# Reading a minibinder's interface with a DUF3127 protein

A tryptophan sits on a strand of the target, a DUF3127 domain-containing protein, offering both a broad ring for packing and an NH for hydrogen bonding. The starting design, a 70-residue helical minibinder, meets it with helix 1, while helix 2 lies against further strands.

Target sequence: MSMQVKGTLLQILKLESGVSKAGKEWKKQDFVIETNEQFPKKVCFTLFGDKISLIDGISEGTEIEVFFSLESRDFNGKWYHNINAWKIENAGAASSARNFPPEFTSGDIPPEPGDDSGNDLPF

Starting binder: SPEEAERQELIYETFSLLVDLIYEAAEKAGGKISEEEIESRFNYAYNILRHMSPSELRAMKEKVEEALAQ

The predicted pose of the binder on its target:
Amino acid sequence: MSMQVKGTLLQILKLESGVSKAGKEWKKQDFVIETNEQFPKKVCFTLFGDKISLIDGISEGTEIEVFFSLESRDFNGKWYHNINAWKIENAGAASSARNFPPEFTSGDIPPEPGDDSGNDLPF
Amino acid sequence: SPEEAERQELIYETFSLLVDLIYEAAEKAGGKISEEEIESRFNYAYNILRHMSPSELRAMKEKVEEALAQ
């Protein structure tokens, strides 16, 4: 199942980064689109790690099509939702490009290891 | 504001510890956790932390430090 939405790139948010105690680098960058609907909506997507390059060279004001996955996880009785972009195309480009998502992109529950550290941790 | 700056610093500190925990879990799984699942867990962790108060963040940081010490 493919999930995509077209909109205008409104804002590329600040790149956030750090280095863990073990020396692992991490990077994330959010971006916001406004949909091309009768009543436009704003959608904020997250790019983590290497996927940040998906927004390279795309300026604010550009019409784009964002391909994404949705996933939710309960933490202490509250539901948290990830909107993860995995492909971005200029909306003016030909629509014949392939739209194959990565293997685990929508609705599928990935294998979970047996983790018995308790429910106090957010993963 | 000073409180928001402290909250942001706590988020980055706590998240950096969670990165280590998530990689430890992936190593114990012997390669059964994909890079995409690791990134998904990073996104969940960050999203949860960003909605926490400073006091909740301090408590989470202590829990993560305890988990890493084991």
């Amino acid at each position: 199942m493919s999930m995509q939405v077209k909109g205008t790139l409104l804002q590329i948010l600040k790149l956030e980064s750090g280095v863990s105690k073990a020396g692992k680098e991490w990077k994330k960058q959010d971006f916001v689109i406004e949909t091309n609907e009768q009543f436009p909506k704003k959608v904020c997507f997250t790019l983590f790690g290497d996927k940040i390059s998906l927004i390279d060279g795309i300026s604010e004001g550009t019409e784009i099509e964002v391909f994404f996955s949705l996933e939710s996880r309960d933490f202490n009785g509250k539901w948290y939702h990830n909107i993860n972009a995995w492909k971005i195309e200029n909306a003016g480009a030909a629509s014949s490009a392939r739209n194959f998502p990565p293997e685990f992109t929508s609705g599928d529950i990935p294998p979970e290891p047996g983790d018995d550290s308790g429910n106090d941790l957010p993963f | 504001s000073p409180e928001e700056a402290e909250r942001q610093e706590l988020i980055y500190e706590t998240f950096s510890l969670l990165v280590d925990l998530i990689y430890e879990a992936a190593e114990k799984a012997g390669g059964k956790i994909s890079e995409e699942e690791i990134e998904s867990r990073f996104n969940y962790a960050y999203n949860i932390l960003r909605h926490m108060s400073p006091s909740e963040l301090r408590a989470m940081k202590e829990k993560v430090e305890e988990a890493l010490a084991q």

Every structure and outcome here is computed rather than measured, with each effect judged at the interface of a predicted complex. Each round mutates the incumbent, the best design so far, and mutations carry forward only when the variant replaces it.

## Round 1

The predicted verdict on L to F at position 18, I to K at position 22 and I to L at position 48 is much worse binding. On helix 1, binder F18 loses target P122, and K22 trades packing on target F123 for polar contacts. On helix 2, binder L48 keeps target Y80 but leaves F75. Disturbed hydrophobic packing may be responsible, though no mutation is tested alone.

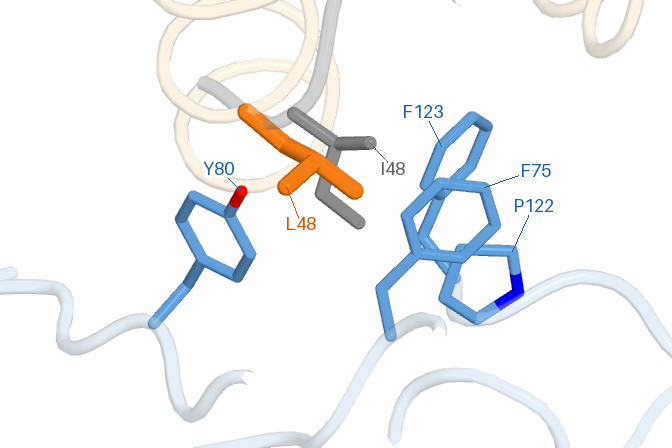
I to L at position 48 is shown near target F75, Y80, P122 and F123, with the old side chain gray, the new one orange and target residues blue. Here and below, any dashes link polar atoms that lie close in one sampled model; some don't hold up in repeat predictions, and the text doesn't count them.

## Round 2

Together, Y to F at position 12, Y to F at position 23 and N to D at position 47 are predicted to reduce affinity. Without its hydroxyl, binder F12 still packs on target W26 but cannot hydrogen-bond to E16. Binder D47 loses the bond to target H81's backbone, while binder F23 stays against target K24. The missing hydrogen bonds are a plausible cost.

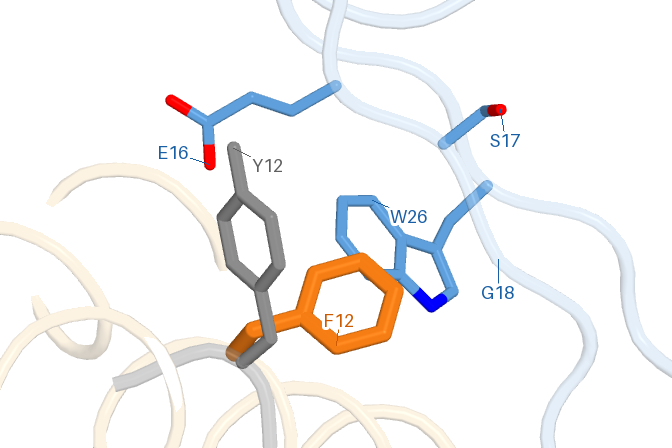
Y to F at position 12 is shown with target E16, S17 and W26.

## Round 3

The variant with R to Y at position 41 and Y to W at position 46 is modelled as a stronger binder and becomes the incumbent. Both sit on helix 2. Binder R41 holds a positive charge near target R73, whereas Y41 packs on R73 and L121. Binder W46 gives up a hydrogen bond to target E16 but spreads across E16, W26 and K28. Less repulsion and broader packing may both help, although the binder also shifts.

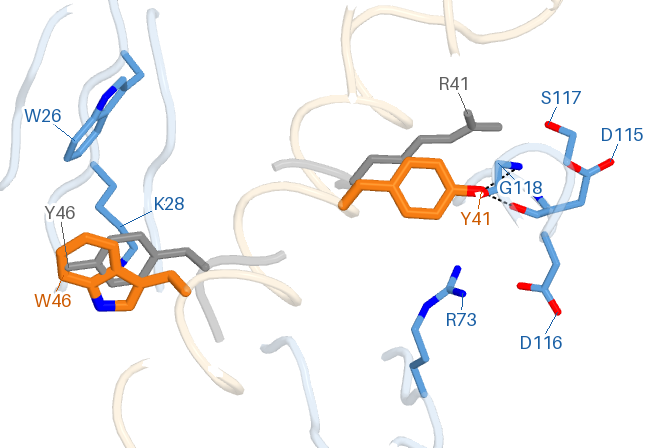
R to Y at position 41 and Y to W at position 46 appear with target residues including W26, K28 and R73.

## Round 4

With N to G at position 43, predicted binding comes out stronger, and the glycine is kept. Binder N43 packs on target F48 and hydrogen-bonds to N84, while G43 only grazes F48 and N82. Glycine usually destabilizes a helix, but here it may let helix 2 settle closer, as a new backbone hydrogen bond between binder Y44 and target N82 suggests.

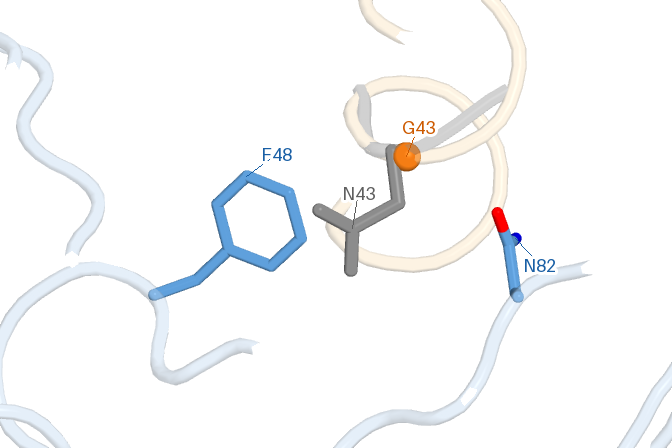
N to G at position 43 is shown by target F48 and N82, with the old binder laid onto the new pose.

## Round 5

For F to Y at position 15, D to L at position 20 and I to L at position 48, the computed verdict is far worse binding. In the incumbent, binder F15 rests on target W26, D20 hydrogen-bonds to the target's S20–A22 stretch, and I48 meets target F75 and Y80. The variant cannot be placed reliably, so its contacts offer no explanation.

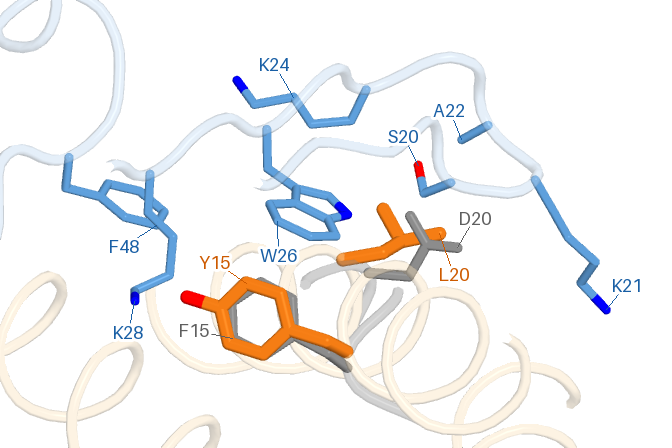
D to L at position 20 and F to Y at position 15 appear with target S20, K21, A22, W26 and F48.

## Round 6

Y to W at position 23, I to D at position 48 and S to H at position 53 are predicted to be strongly affinity-reducing. Binder W23 retains target K24, and loop position 53 has no lasting contact either way. Binder D48 gains a salt bridge to target R73 but loses Y80, suggesting that charge is a poor substitute for hydrocarbon beside these aromatic rings.

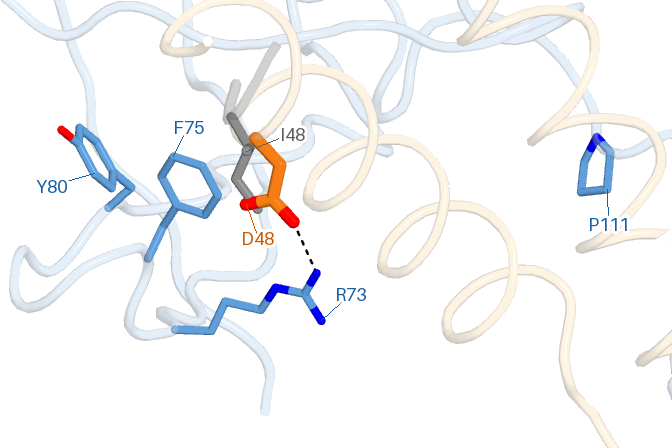
I to D at position 48 is shown with target R73, F75 and Y80.

## Round 7

Set against the incumbent, the variant with D to M at position 20 is a weaker binder in the prediction. Binder D20 hydrogen-bonds to target S20 and the backbone of K21 and A22, while methionine merely packs on S20 and A22. This mutation stands alone, so the loss belongs to position 20, probably because the target loop favors a good hydrogen-bond acceptor.

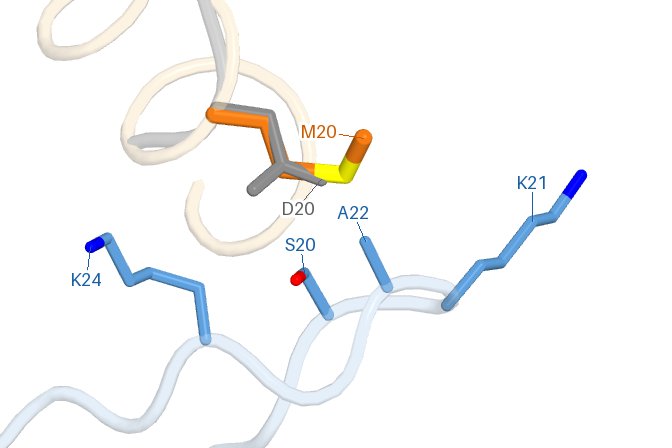
D to M at position 20 appears by target S20, K21 and A22, with the old binder overlaid on the new pose.

## Round 8

With D to W at position 20 and Y to R at position 23, modelled binding comes out weaker. Binder W20 covers target S20, K21, A22 and K24 without aspartate's hydrogen bonds, and R23 loses tyrosine's packing on target K24. Wider coverage and new salt bridges elsewhere apparently fail to compensate.

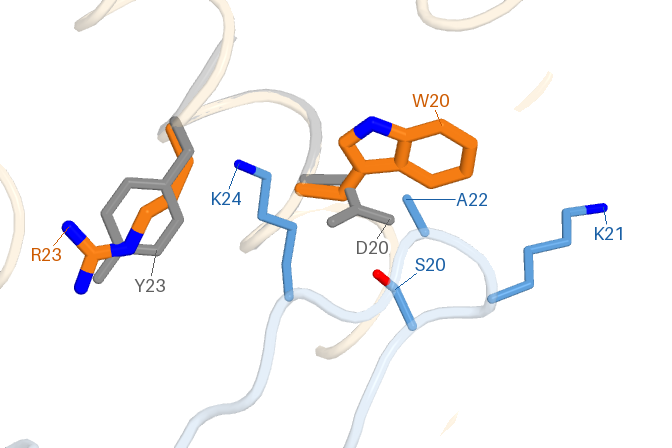
D to W at position 20 and Y to R at position 23 appear by target S20, K21, A22 and K24, with the old binder overlaid.

## Round 9

The predicted verdict on E to P at position 37 and S to P at position 40 is much worse binding. Binder position 37 has no stable contact before or after, and P40 loses serine's hydrogen bond to target E71. Proline lacks the backbone NH that helices rely on, so distortion of helix 2 may underlie the altered pose.

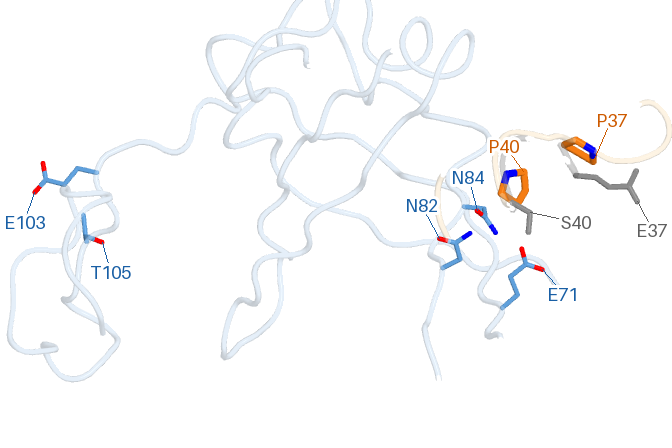
S to P at position 40 and E to P at position 37 appear with target E71, N82 and N84.

## Round 10

R to M at position 7, D to N at position 20 and F to I at position 42 are computed to lower affinity. Binder position 7 remains unengaged, and I42 keeps target F48. Binder N20 bonds to target K21's backbone but no longer to S20 or A22. The binder moves, and its Y12 and S16 lose contacts with target W26. Even a close relative of aspartate seems unable to reproduce its network, though the other mutations may contribute.

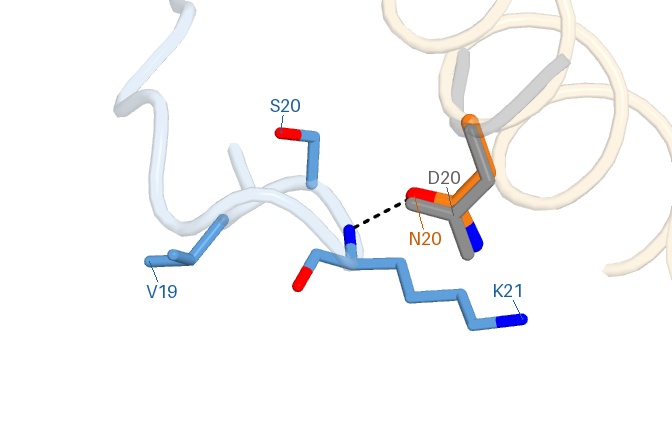
D to N at position 20 is shown by target V19, S20 and K21, with the old binder overlaid.

## Round 11

The variant with L to F at position 18, G to S at position 43 and Y to I at position 44 is predicted to bind more weakly than the incumbent. Binder position 18 makes no steady contact. In a shifted pose, binder S43 packs on target F48 and N82 and bonds to N84, while I44 keeps target R73 and N82 but loses E71, S72 and Y80. Added bulk at 43 or lost hydrogen bonds at 44 could be the cost.

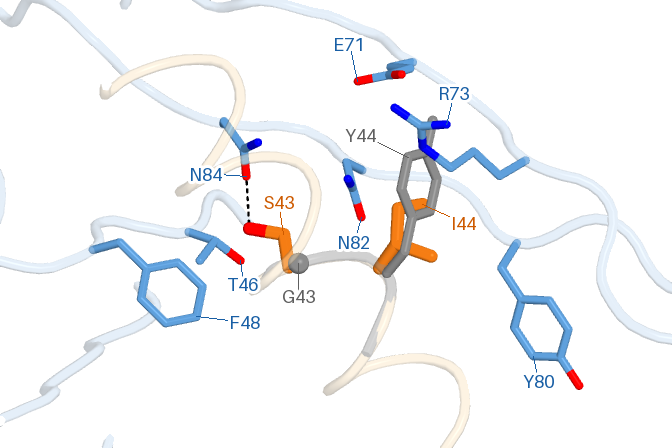
Y to I at position 44 and G to S at position 43 appear with target F48, R73, Y80, N82 and N84.

## Round 12

With L to M at position 18, V to I at position 19 and Y to N at position 44, predicted binding comes out far weaker. Binder M18 reaches target F123, and I19 stays on target W26. Binder N44 packs on target R73 and bonds to N82 but gives up tyrosine's wider footprint. The contacts do not clearly explain so large a drop.

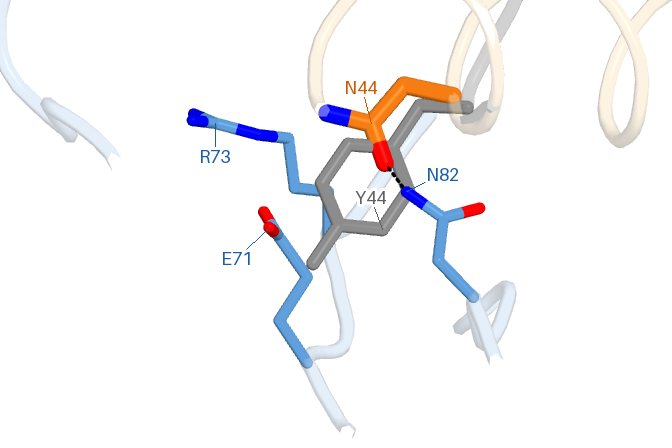
Y to N at position 44 is shown by target E71, R73 and N82, with the old binder overlaid.

## Round 13

For Q to R at position 8, E to D at position 39 and Y to T at position 44, the computed verdict is improved binding, and all three carry forward. Binder T44 covers less surface than tyrosine but hydrogen-bonds to both target R73 and N82. As the pose adjusts, binder S40 also bonds to R73. This network may outweigh two apparent costs: binder R8 approaches the like-charged target K14, and D39 keeps target F48 but loses the salt bridge to K51. Neither isoleucine nor asparagine at 44 hydrogen-bonds to R73, which fits this reading without proving it.

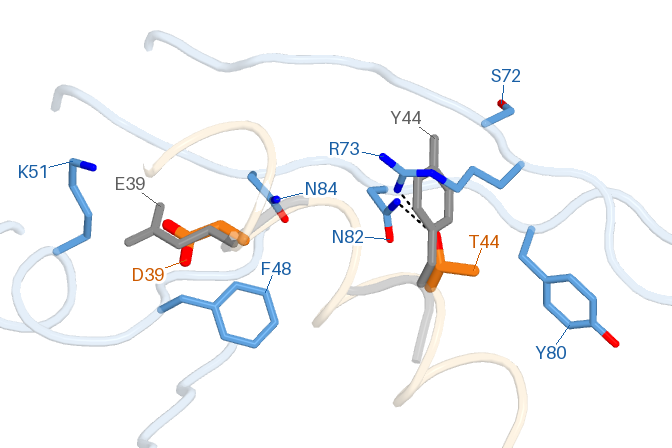
Y to T at position 44 and E to D at position 39 appear with target F48, K51, R73 and N82.

## Round 14

Y to E at position 41 and I to F at position 48 are predicted to cut affinity sharply. Binder E41 replaces packing on target R73 with a salt bridge, while binder S40 and T44 each lose a hydrogen bond to that arginine. Binder F48 still meets target F75 and Y80, but binder M60 loses F75. Each mutation may be unsettling its neighbors.

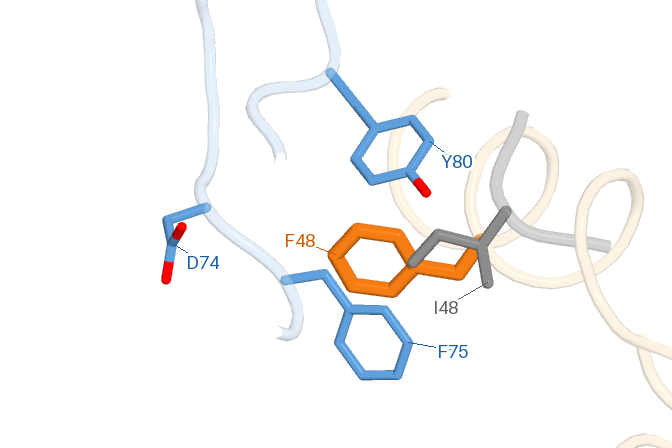
I to F at position 48 is shown with target D74, F75 and Y80.

## Round 15

The variant with E to N at position 36 is modelled as roughly equivalent to the incumbent, which stays. Binder E36 has no regular partner, whereas N36 hydrogen-bonds to target K51 and touches P111. The pose shifts and adds contacts with the target's C-terminal stretch, whose acidic, proline-rich sequence may be too flexible to reward them.

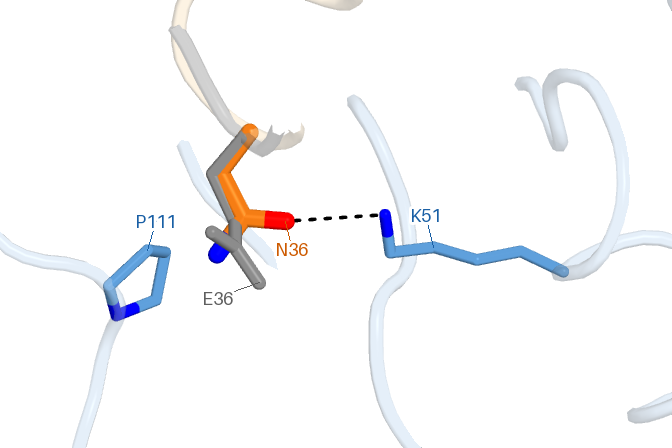
E to N at position 36 appears by target K51 and P111, with the old binder overlaid.

## Round 16

With R to W at position 8, Y to K at position 12 and I to K at position 48, computed binding comes out far weaker. Binder W8 removes the like charge near target K14 but only brushes E16. Binder K12 keeps target W26 and loses E16, K48 loses target Y80, and the binder moves. Lysine seems a poor replacement at these packed positions, though the effects cannot be separated.

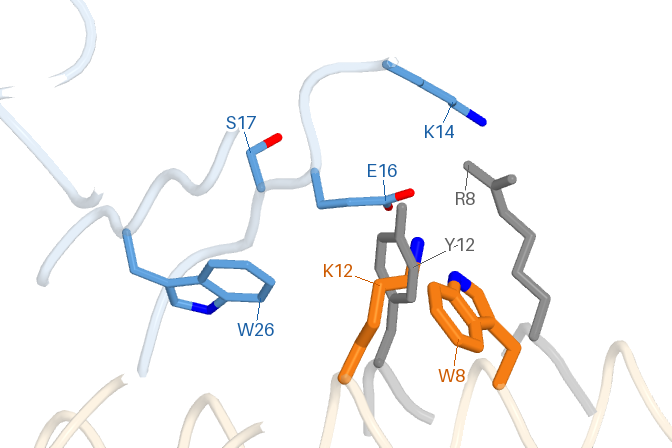
Y to K at position 12 and R to W at position 8 appear with target K14, E16 and W26.

## Round 17

The predicted verdict on E to I at position 6, E to R at position 24 and H to D at position 51 is little change in binding, so the incumbent remains. None of the old residues holds the target steadily, nor does I6. Binder R24 pairs with target D120, and D51 pairs with target K78 and hydrogen-bonds to Y80. The pose shifts and binder N47 loses its bond to target N82, perhaps offsetting those gains.

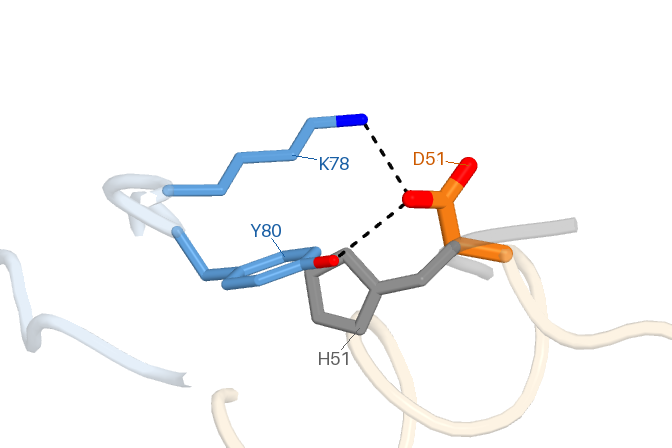
H to D at position 51 is shown with target K78 and Y80.

## The resulting design

The best design comes from round 13 and is predicted to bind far better than the start. It carries R8, D39, Y41, G43, T44 and W46, collected in rounds 3, 4 and 13.

Final binder: SPEEAERRELIYETFSLLVDLIYEAAEKAGGKISEEEIDSYFGTAWNILRHMSPSELRAMKEKVEEALAQ

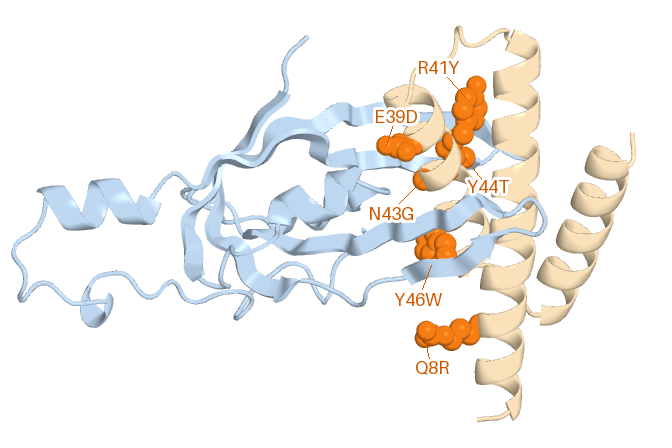
The final complex shows the target in pale blue and the binder in pale orange, with side chains that differ from the start as orange spheres.

## What this target wants

On helix 1, the predictions favor surrounding target W26 with aromatic and aliphatic side chains at binder positions 12, 15 and 19, plus a hydrogen bond from S16. Tyrosine at 12 also reaches target E16. Position 20 favors aspartate, which hydrogen-bonds to target S20 and the adjoining loop backbone.

On helix 2, they favor glycine at 43, with binder D39 and F42 on target F48, and binder N47 bonding to target H81 and N82. Aromatics at 41 and 46 suit target R73 and the W26 patch, respectively, while small hydroxyl side chains at 40 and 44 bond around target R73 and N82. Support for these last four positions comes only from combined mutations. Isoleucine at 48, alongside binder M60, suits target F75, and it also reaches Y80. Every variant replacing it fares far worse, though each carries other changes.

The predictions argue against prolines in helix 2, charge at 48 and trading position 20's hydrogen bonds for bulk. They also show little reward for extra salt bridges or contacts with the target's C-terminal stretch.